Side-chain substitutions in an antibody Fv against a DUF982 domain-containing protein

The starting design was an antibody Fv, made of heavy chain (HC) and light chain (LC) variable domains, that sat against a mostly helical surface of a DUF982 domain-containing protein from Afipia. All structures and binding outcomes described here were computed rather than measured. Residues are numbered sequentially along each chain, and those without an HC or LC label belong to the target.

Target sequence: MPWNSRFIKPIVPAKGRPIATLKDALDYISALPPSEQSAITQEIADAVEMAARGSGPLRPTEACMVRLVHGPIAIADEAPAEQPVTVRRGRPS

Starting design: VH: QVQLVQSGAEVKKPGASVKLSCKASGYTSVLDLINWVRQAPGQGLEWIGRILMFTGKPSYAQKFQGRATLTADESTSTAYMELSSLRSEDTAVYFCARNYIHGEYTYLLYWGQGTLVTVSS VL: DIQMTQSPSSLSASVGDRVTITCRASQSISSFLNWYQQKPGKAPKLLIYAASSLQSGVPSRFSGSGSGTDFTLTISSLQPEDFATYYCQQNLDLPLTFGQGTKVEIK

Structure prediction before any mutation:
């Protein structure tokens, strides 16, 4: 089933269940309080739905969910690169 | 240093169209939105719309709906904005700017250098 | 559309002054507000996101406060490089909208 499509690696939020599927991703977004929902959360939810319908790509959608859940990684040191957050292998806190 | 490189200045007549480009240098796993913001001479900032690069899905301010067309070529990390039926009021510097996603918050962290479009009769 | 209104439209200040710029939203935007600095001929530069979070590399003399409809950008001790135009911008809903700008000029 398209909604059961799995991420390569479950996304683990600070609170709540791991997000392993497109269904889990939409459930996470839908559970956000209204004060934390904005245009970007709706745009990501739309991307999740497009992926579930087979009309959008899974892997880029997974990466958007990582950024939504983790935000800019709260890394003690600042990366010198000017790219959006790139999760470094083995970055400790 | 700016990581978004925009196409060069344009001079157009009323009624023409213009197509501007915005290329992200050092292509990476950027799955953020590319926004287009313009600034008329001596005026403030006006949001035109944005596009999610990997879906190609655009959103527009209603003022530009039907005149602006946002497209994306993910393979070249390039976003495009076409503005049709140009008027003298469309004379402005056009910026592209990349959303940086921070949970449910976003902000325009990386900006292109701007492209001047002059519409004169 | 959510209208953003800045006050004042311009101000004159001396180096070392405390500067306060206000921004009001036409409806509650929670903390979905950003502040940008723009110098002539340059692209805007992000200073503050989420109403009060200081962007990396921005001097600590800049601070933001507020929630809901009323927001404030404060420069605790104005420096020569701070003479610029400042914009608030709401990020709750599309279309994204900016305040009209506040020009900070040398006295």
């Amino acid at each position: 089933m398209p909604w059961n499509s799995r991420f390569i690696k479950p996304i683990v939020p600070a609170k709540g269940r791991p997000i392993a599927t497109l269904k889990d991703a939409l459930d996470y977004i839908s559970a956000l309080p209204p004060s934390e929902q904005s245009a970007i959360t709706q745009e990501i939810a739309d991307a999740v739905e497009m992926a579930a319908r087979g009309s959008g790509p899974l892997r880029p959608t997974e990466a958007c969910m990582v950024r939504l859940v983790h935000g800019p990684i709260a890394i003690a040191d600042e990366a010198p690169a000017e790219q959006p957050v790139t999760v470094r292998r083995g970055r400790p806190s | 240093q700016v990581q978004l490189v925009q196409s060069g200045a344009e001079v157009k007549k009323p009624g023409a169209s213009v197509k501007l480009s915005c290329k992200a240098s050092g292509y990476t796993s950027v799955l953020d939105l590319i926004n287009w913001v313009r600034q008329a001479p001596g005026q403030g900032l006006e949001w035109i719309g944005r596009i999610l690069m990997f879906t190609g899905k655009p959103s527009y301010a209603q003022k530009f709906q039907g005149r602006a067309t946002l497209t994306a070529d993910e393979s070249t990390s390039t976003a495009y904005m076409e503005l049709s039926s140009l008027r003298s009021e469309d004379t402005a510097v056009y910026f592209c700017a990349r959303n940086y996603i921070h949970g449910e918050y976003t902000y325009l962290l990386y900006w292109g250098q701007g492209t001047l479009v002059t519409v004169s009769s | 559309d959510i209208q953003m209104t800045q006050s004042p439209s311009s101000l004159s200040a001396s180096v070392g002054d405390r500067v306060t710029i206000t921004c009001r939203a036409s409806q509650s935007i929670s903390s979905f507000l950003n502040w940008y600095q723009q110098k002539p001929g340059k692209a805007p530069k992000l200073l503050i996101y989420a109403a009060s979070s200081l962007q990396s590399g921005v001097p600590s003399r800049f601070s933001g406060s507020g929630s809901g409809t009323d927001f404030t950008l404060t420069i605790s001790s104005l420096q020569p490089e701070d003479f610029a135009t400042y914009y608030c911008q709401q990020n709750l809903d599309l279309p994204l909208t900016f305040g009209q700008g506040t020009k900070v000029e040398i006295k």

In CDR-H2, HC R50 and HC K57 formed salt bridges with E43 and D46. HC F54 lay against A47, P57, P60, T61 and C64, and HC T55 met M50. In CDR-H3, HC Y100 rested on P72, HC H102 on G71 and P72, HC I101 on I40 and R67, and HC T106 on I40. HC E104 lay against E36 and made a backbone hydrogen bond to S38. LC F32, LC L92 and LC L94 covered E36, S38 and A39. Each round made one substitution in the parent, meaning the best design up to that point.

In round 1, LC F32R was predicted to weaken binding. The phenylalanine, in CDR-L1, had lain against E36 and S38, whereas the arginine variant could not be placed reliably on the target. A positive charge near E36 might look attractive, but a flexible, strongly hydrated side chain is probably a poor replacement for a flat ring at this spot. The parent was kept.

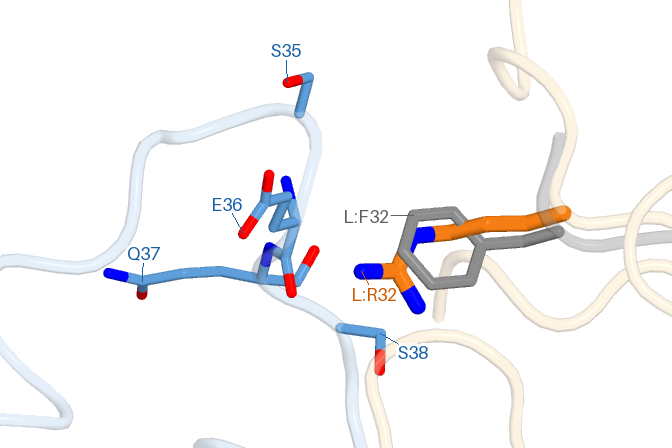
LC F32R beside target S35, E36, Q37 and S38, with the variant laid onto the parent's pose and the old side chain in gray, the new one in orange and target residues in blue. Each close-up shows one of several predicted models, with close polar atoms joined by dashes; the text goes by what most predictions agree on, which may be fewer bonds.

Round 2 tested HC R98K, which was expected to reduce affinity. This arginine, at the base of CDR-H3, had no steady contact with the target, and the lysine variant had no dependable pose, so the contacts do not explain the result. Arginine at this position often helps to brace the loop, which lysine may do less well despite its equal charge. The arginine stayed.

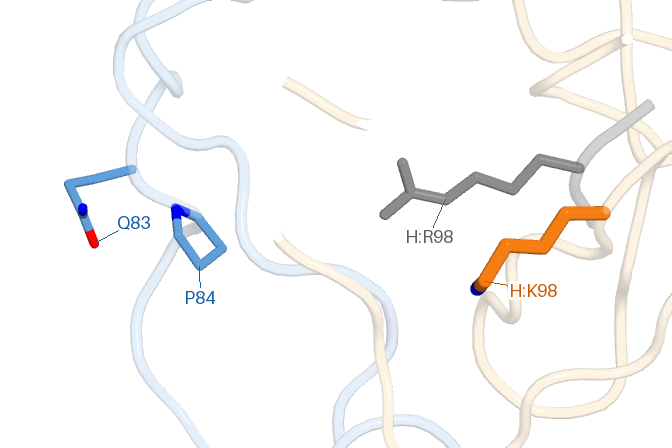
HC R98K with target Q83 and P84.

With HC Y100I in round 3, the modelled interaction got stronger. Isoleucine rested on P72, as tyrosine had, but the pose shifted and HC H102 lost its contact with G71. A compact aliphatic group suits the nonpolar ring of a proline and may have let CDR-H3 settle more comfortably, although the contacts alone do not account for the gain. This variant became the parent.

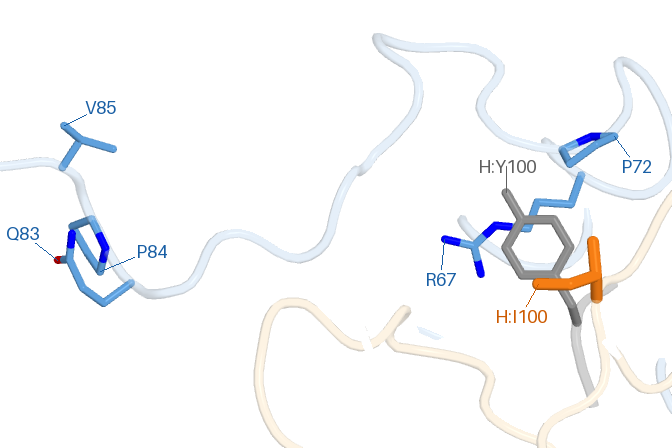
HC Y100I among target R67, P72, Q83, P84 and V85.

In round 4, HC L33A was predicted to weaken binding greatly. The leucine, in CDR-H1, had only grazed I40 and E43, yet shortening it to a methyl group left the complex without a well-defined arrangement. Its bulk may have filled space between the heavy chain loops and supported their shape. Light contact with the target does not make a residue dispensable, and the substitution was discarded.

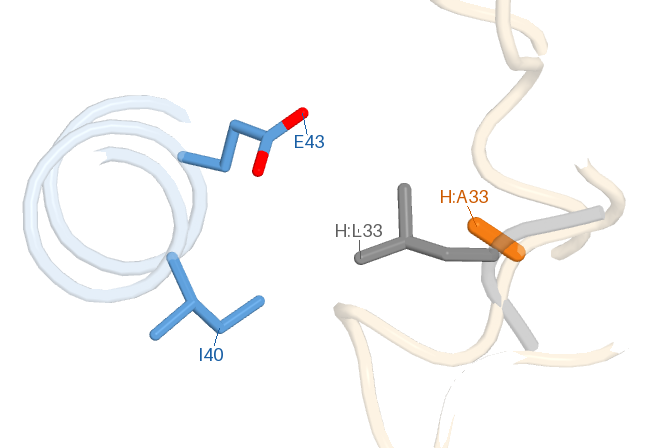
HC L33A near target I40 and E43, with the variant laid onto the parent's pose.

LC D93Y, in round 5, was expected to reduce affinity sharply. The aspartate had just brushed A39, and the position of the tyrosine variant on the target was uncertain. So small a contact explains little. One possibility is that exchanging a short acid for a large ring disturbed CDR-L3, where the flanking LC L92 and LC L94 both met the target. The parent was unchanged.

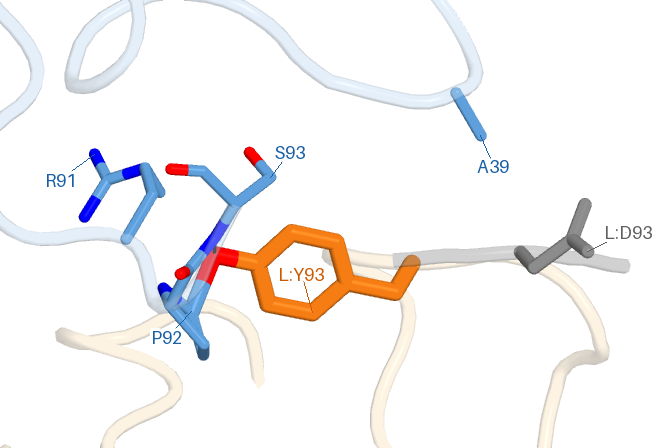
LC D93Y with target A39, R91, P92 and S93.

Round 6 introduced HC F54L, and the modelled interaction got much weaker. In the parent, the phenyl ring fitted against A47, P57, P60 and C64, while the leucine variant found no convincing pose. Both side chains are hydrophobic, so the difference probably lay in size and shape: a broad, flat ring can cover prolines and small residues that a shorter, branched chain cannot span. Phenylalanine was retained.

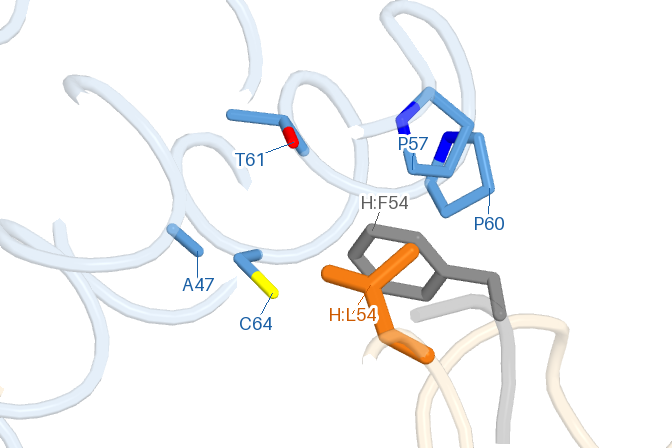
HC F54L among target A47, P57, P60, T61 and C64.

In round 7, HC G103S was predicted to weaken binding severely. The glycine had formed a backbone-to-backbone hydrogen bond with R67, and the serine variant could not be positioned with any certainty. Glycine allows close approach and backbone angles that other residues resist, so even a small side chain may have crowded the helix or reshaped the tip of CDR-H3. The substitution was not carried forward.

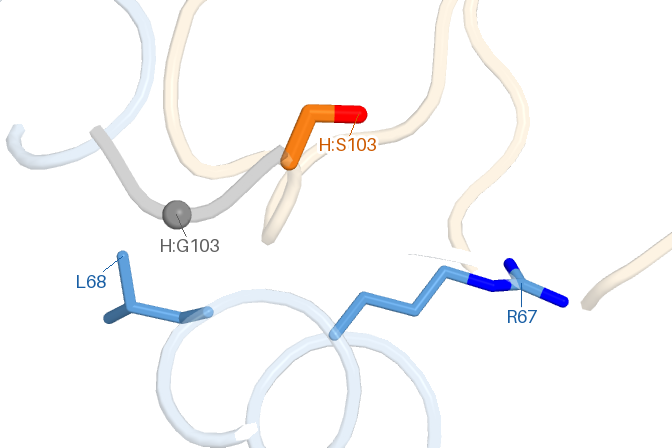
HC G103S beside target R67 and L68, with the variant laid onto the parent's pose.

HC L52F followed in round 8 and was expected to enhance affinity. The leucine, in CDR-H2, had made only marginal contact with A47, whereas the phenylalanine lay against E43. Elsewhere, HC Y27 lost a contact it had been making with P80. A glutamate has nonpolar methylene groups beneath its charged tip, and the larger ring plausibly covered these and filled spare room along the helix. The variant was adopted as the parent.

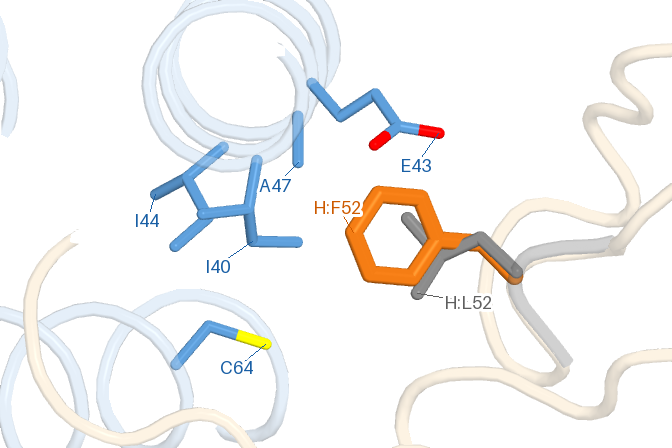
HC L52F among target I40, E43, I44, A47 and C64.

In round 9, HC R50F was predicted to weaken binding markedly. The arginine had formed a salt bridge with E43, and no trustworthy pose emerged with phenylalanine in its place. A ring could lie alongside this glutamate, as HC F52 did, but it could not neutralize the carboxylate. The loss of that charged partner was the likely cause, and the arginine was kept.

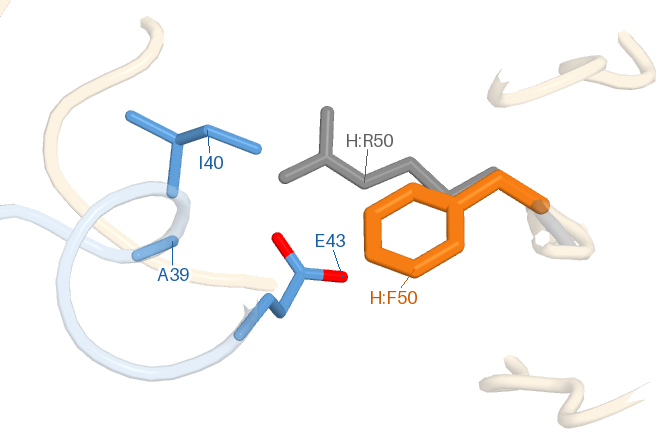
HC R50F near target A39, I40 and E43, with the variant laid onto the parent's pose.

Round 10 tested HC E104S, which was predicted to strengthen binding. The glutamate had held its negative charge close to that of E36. Serine kept both the packing against E36 and the backbone hydrogen bond to S38, and it added a hydrogen bond to the backbone of E36. In addition, HC V30 gained contact with A63, and HC F54 regained contact with T61. Exchanging a charge repulsion for a short polar link probably let the interface close more snugly. This design became the parent.

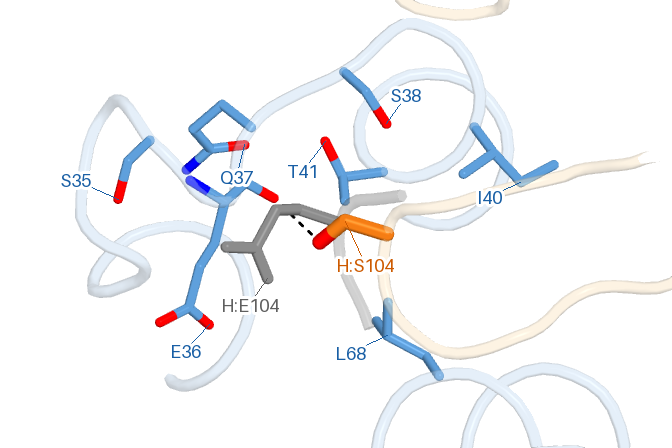
HC E104S among target S35, E36, Q37, S38, I40, T41 and L68.

With HC K57Y in round 11, the modelled interaction got far weaker. The lysine had paired with D46, but the tyrosine variant did not settle reliably on the target. Tyrosine can donate a hydrogen bond, yet it has neither the charge nor the flexibility of lysine. Together with round 9, this suggested that the acidic side of this helix needs positive partners. The parent stood.

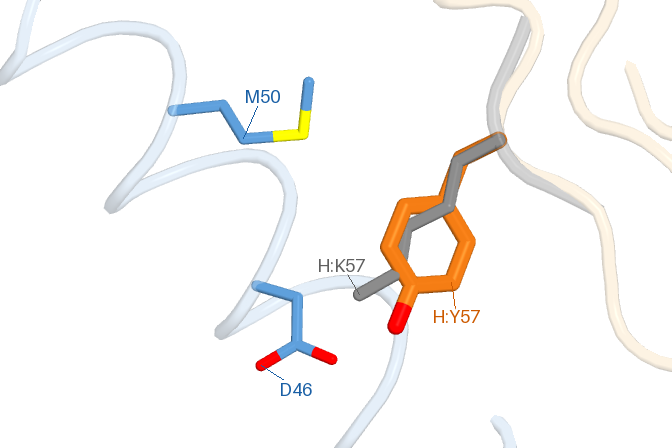
HC K57Y beside target D46 and M50, with the variant laid onto the parent's pose.

In round 12, LC L92K was expected to leave affinity about the same. Lysine gave up the leucine's packing on S38 but made hydrogen bonds to the backbone of P34 and Q37, and LC F32 picked up contact with E36. The backbone-to-backbone hydrogen bond with A39 persisted. The polar contacts may simply have offset the lost packing, and without a clear gain the leucine remained.

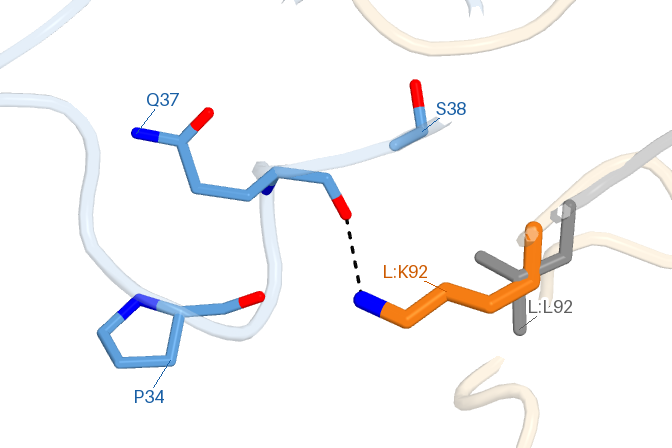
LC L92K with target P34, Q37 and S38.

LC Y49S, in round 13, was predicted to have little effect on binding. Neither the tyrosine nor the serine at this framework position touched the target consistently, although HC H102 recovered its contact with G71. The ring apparently contributed little, and the restored contact brought no evident benefit. The parent was kept.

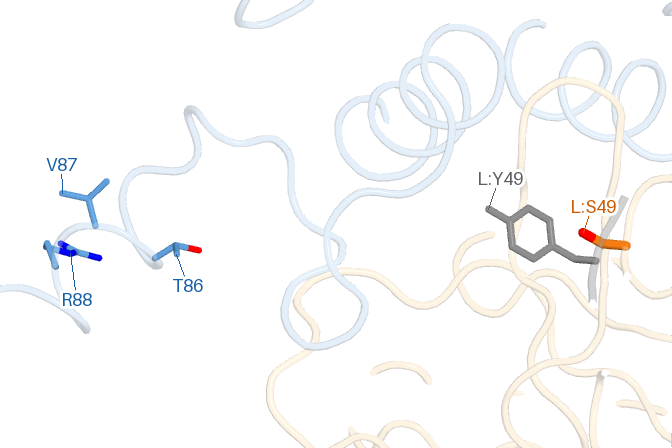
LC Y49S with target T86, V87 and R88.

Round 14 introduced LC S52N, and the modelled interaction was essentially unchanged. This CDR-L2 position had no lasting target contact with either residue. An exchange of small polar side chains away from the interface offered little to gain or lose, and it was not adopted.

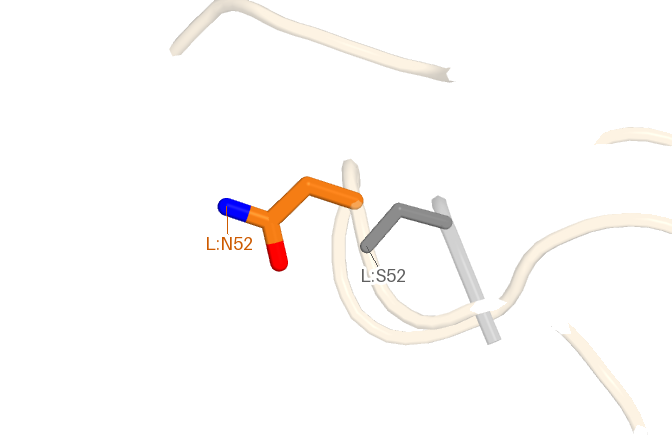
LC S52N, with no target residue close enough to be drawn.

In round 15, LC S56E was expected to make no real difference to affinity. Like the serine, the glutamate stayed clear of the target. An acid was probably harmless here, unlike at HC position 104, because no target carboxylate lay nearby. The serine was retained.

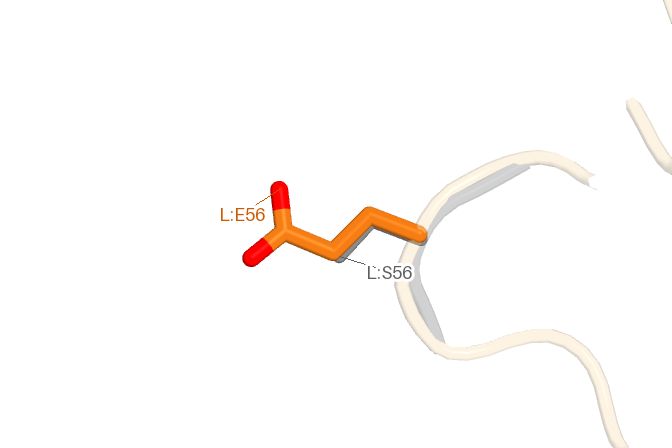
LC S56E, with the parent laid onto the new pose and no target residue close enough to be drawn.

With LC L94I in round 16, predicted binding held about level. Leucine had rested against A39, which isoleucine only skimmed, while HC S59 gained a hydrogen bond to E43. Moving the branch point of the side chain seems to have traded a little packing for a polar contact elsewhere. The parent was not replaced.

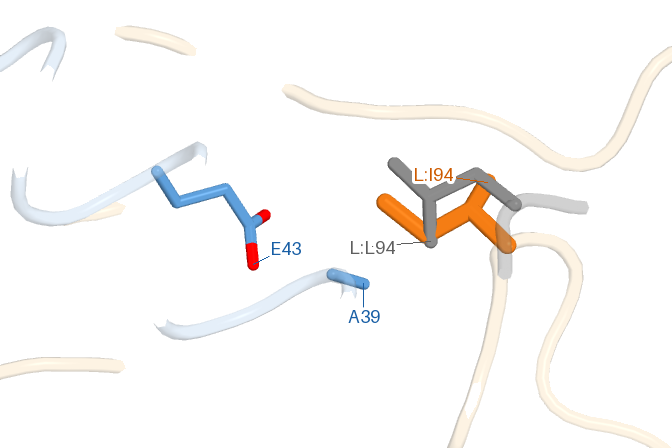
LC L94I near target A39 and E43.

Round 17 tested LC S53A, which was predicted neither to strengthen nor to weaken binding. The serine, in CDR-L2, had no stable contact with the target, nor did the alanine, so removing the hydroxyl apparently cost nothing. The parent again stayed in place.

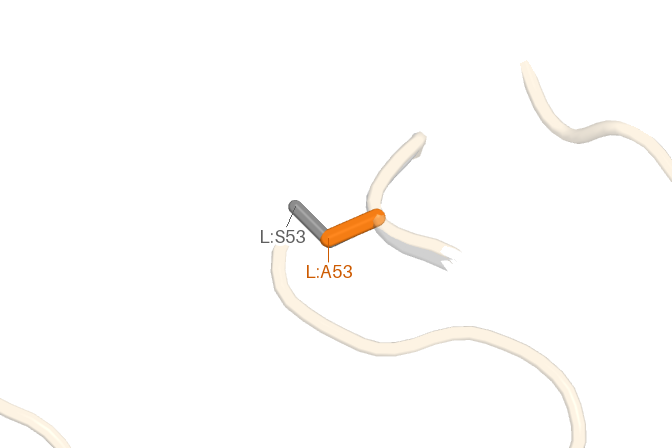
LC S53A, with the parent laid onto the new pose and no target residue close enough to be drawn.

The best design overall carried HC Y100I, HC L52F and HC E104S, with the light chain unchanged. It was predicted to bind far more strongly than the starting design, and its interface was modelled with confidence.

Final design: VH: QVQLVQSGAEVKKPGASVKLSCKASGYTSVLDLINWVRQAPGQGLEWIGRIFMFTGKPSYAQKFQGRATLTADESTSTAYMELSSLRSEDTAVYFCARNIIHGSYTYLLYWGQGTLVTVSS VL: DIQMTQSPSSLSASVGDRVTITCRASQSISSFLNWYQQKPGKAPKLLIYAASSLQSGVPSRFSGSGSGTDFTLTISSLQPEDFATYYCQQNLDLPLTFGQGTKVEIK

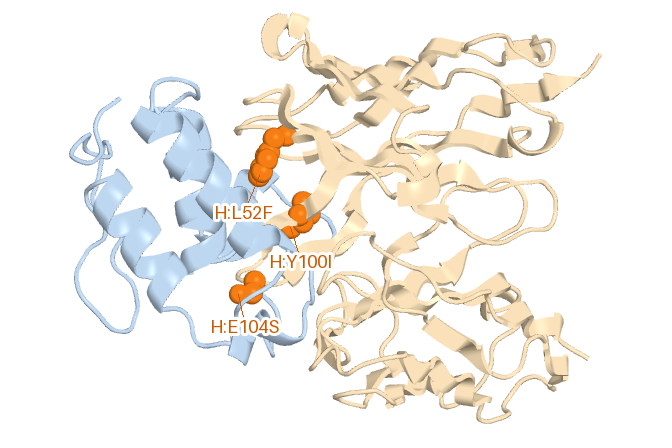
The whole final complex, with the target in pale blue, the binder in pale orange and the side chains that differ from the start as orange spheres.

Against this target, the predictions favored an interface carried mainly by CDR-H2 and CDR-H3. The acidic residues E43 and D46 called for positive partners, HC R50 and HC K57. Aromatic rings suited HC F52, alongside E43, and HC F54, over the patch formed by A47, P57, P60, T61 and C64. In CDR-H3, the preferred residues were a compact hydrophobe at HC position 100 against P72, glycine at HC position 103 against the backbone of R67, and a small, neutral hydrogen-bonding residue at HC position 104 beside E36. HC I101 packed against I40, I44, C64 and R67, and HC D32 formed a salt bridge with R67, though neither was varied. On the light chain, the ring of LC F32 was preferred to arginine, while LC positions 92 and 94 and the sites tested in and beside CDR-L2 tolerated change without gain.

The predictions argued against placing an acid next to E36, trading either CDR-H2 salt bridge for a ring, shrinking HC F54 or adding a side chain at HC G103. They also favored preserving HC L33, HC R98 and LC D93, which touched the target little but may have held the binding loops in shape.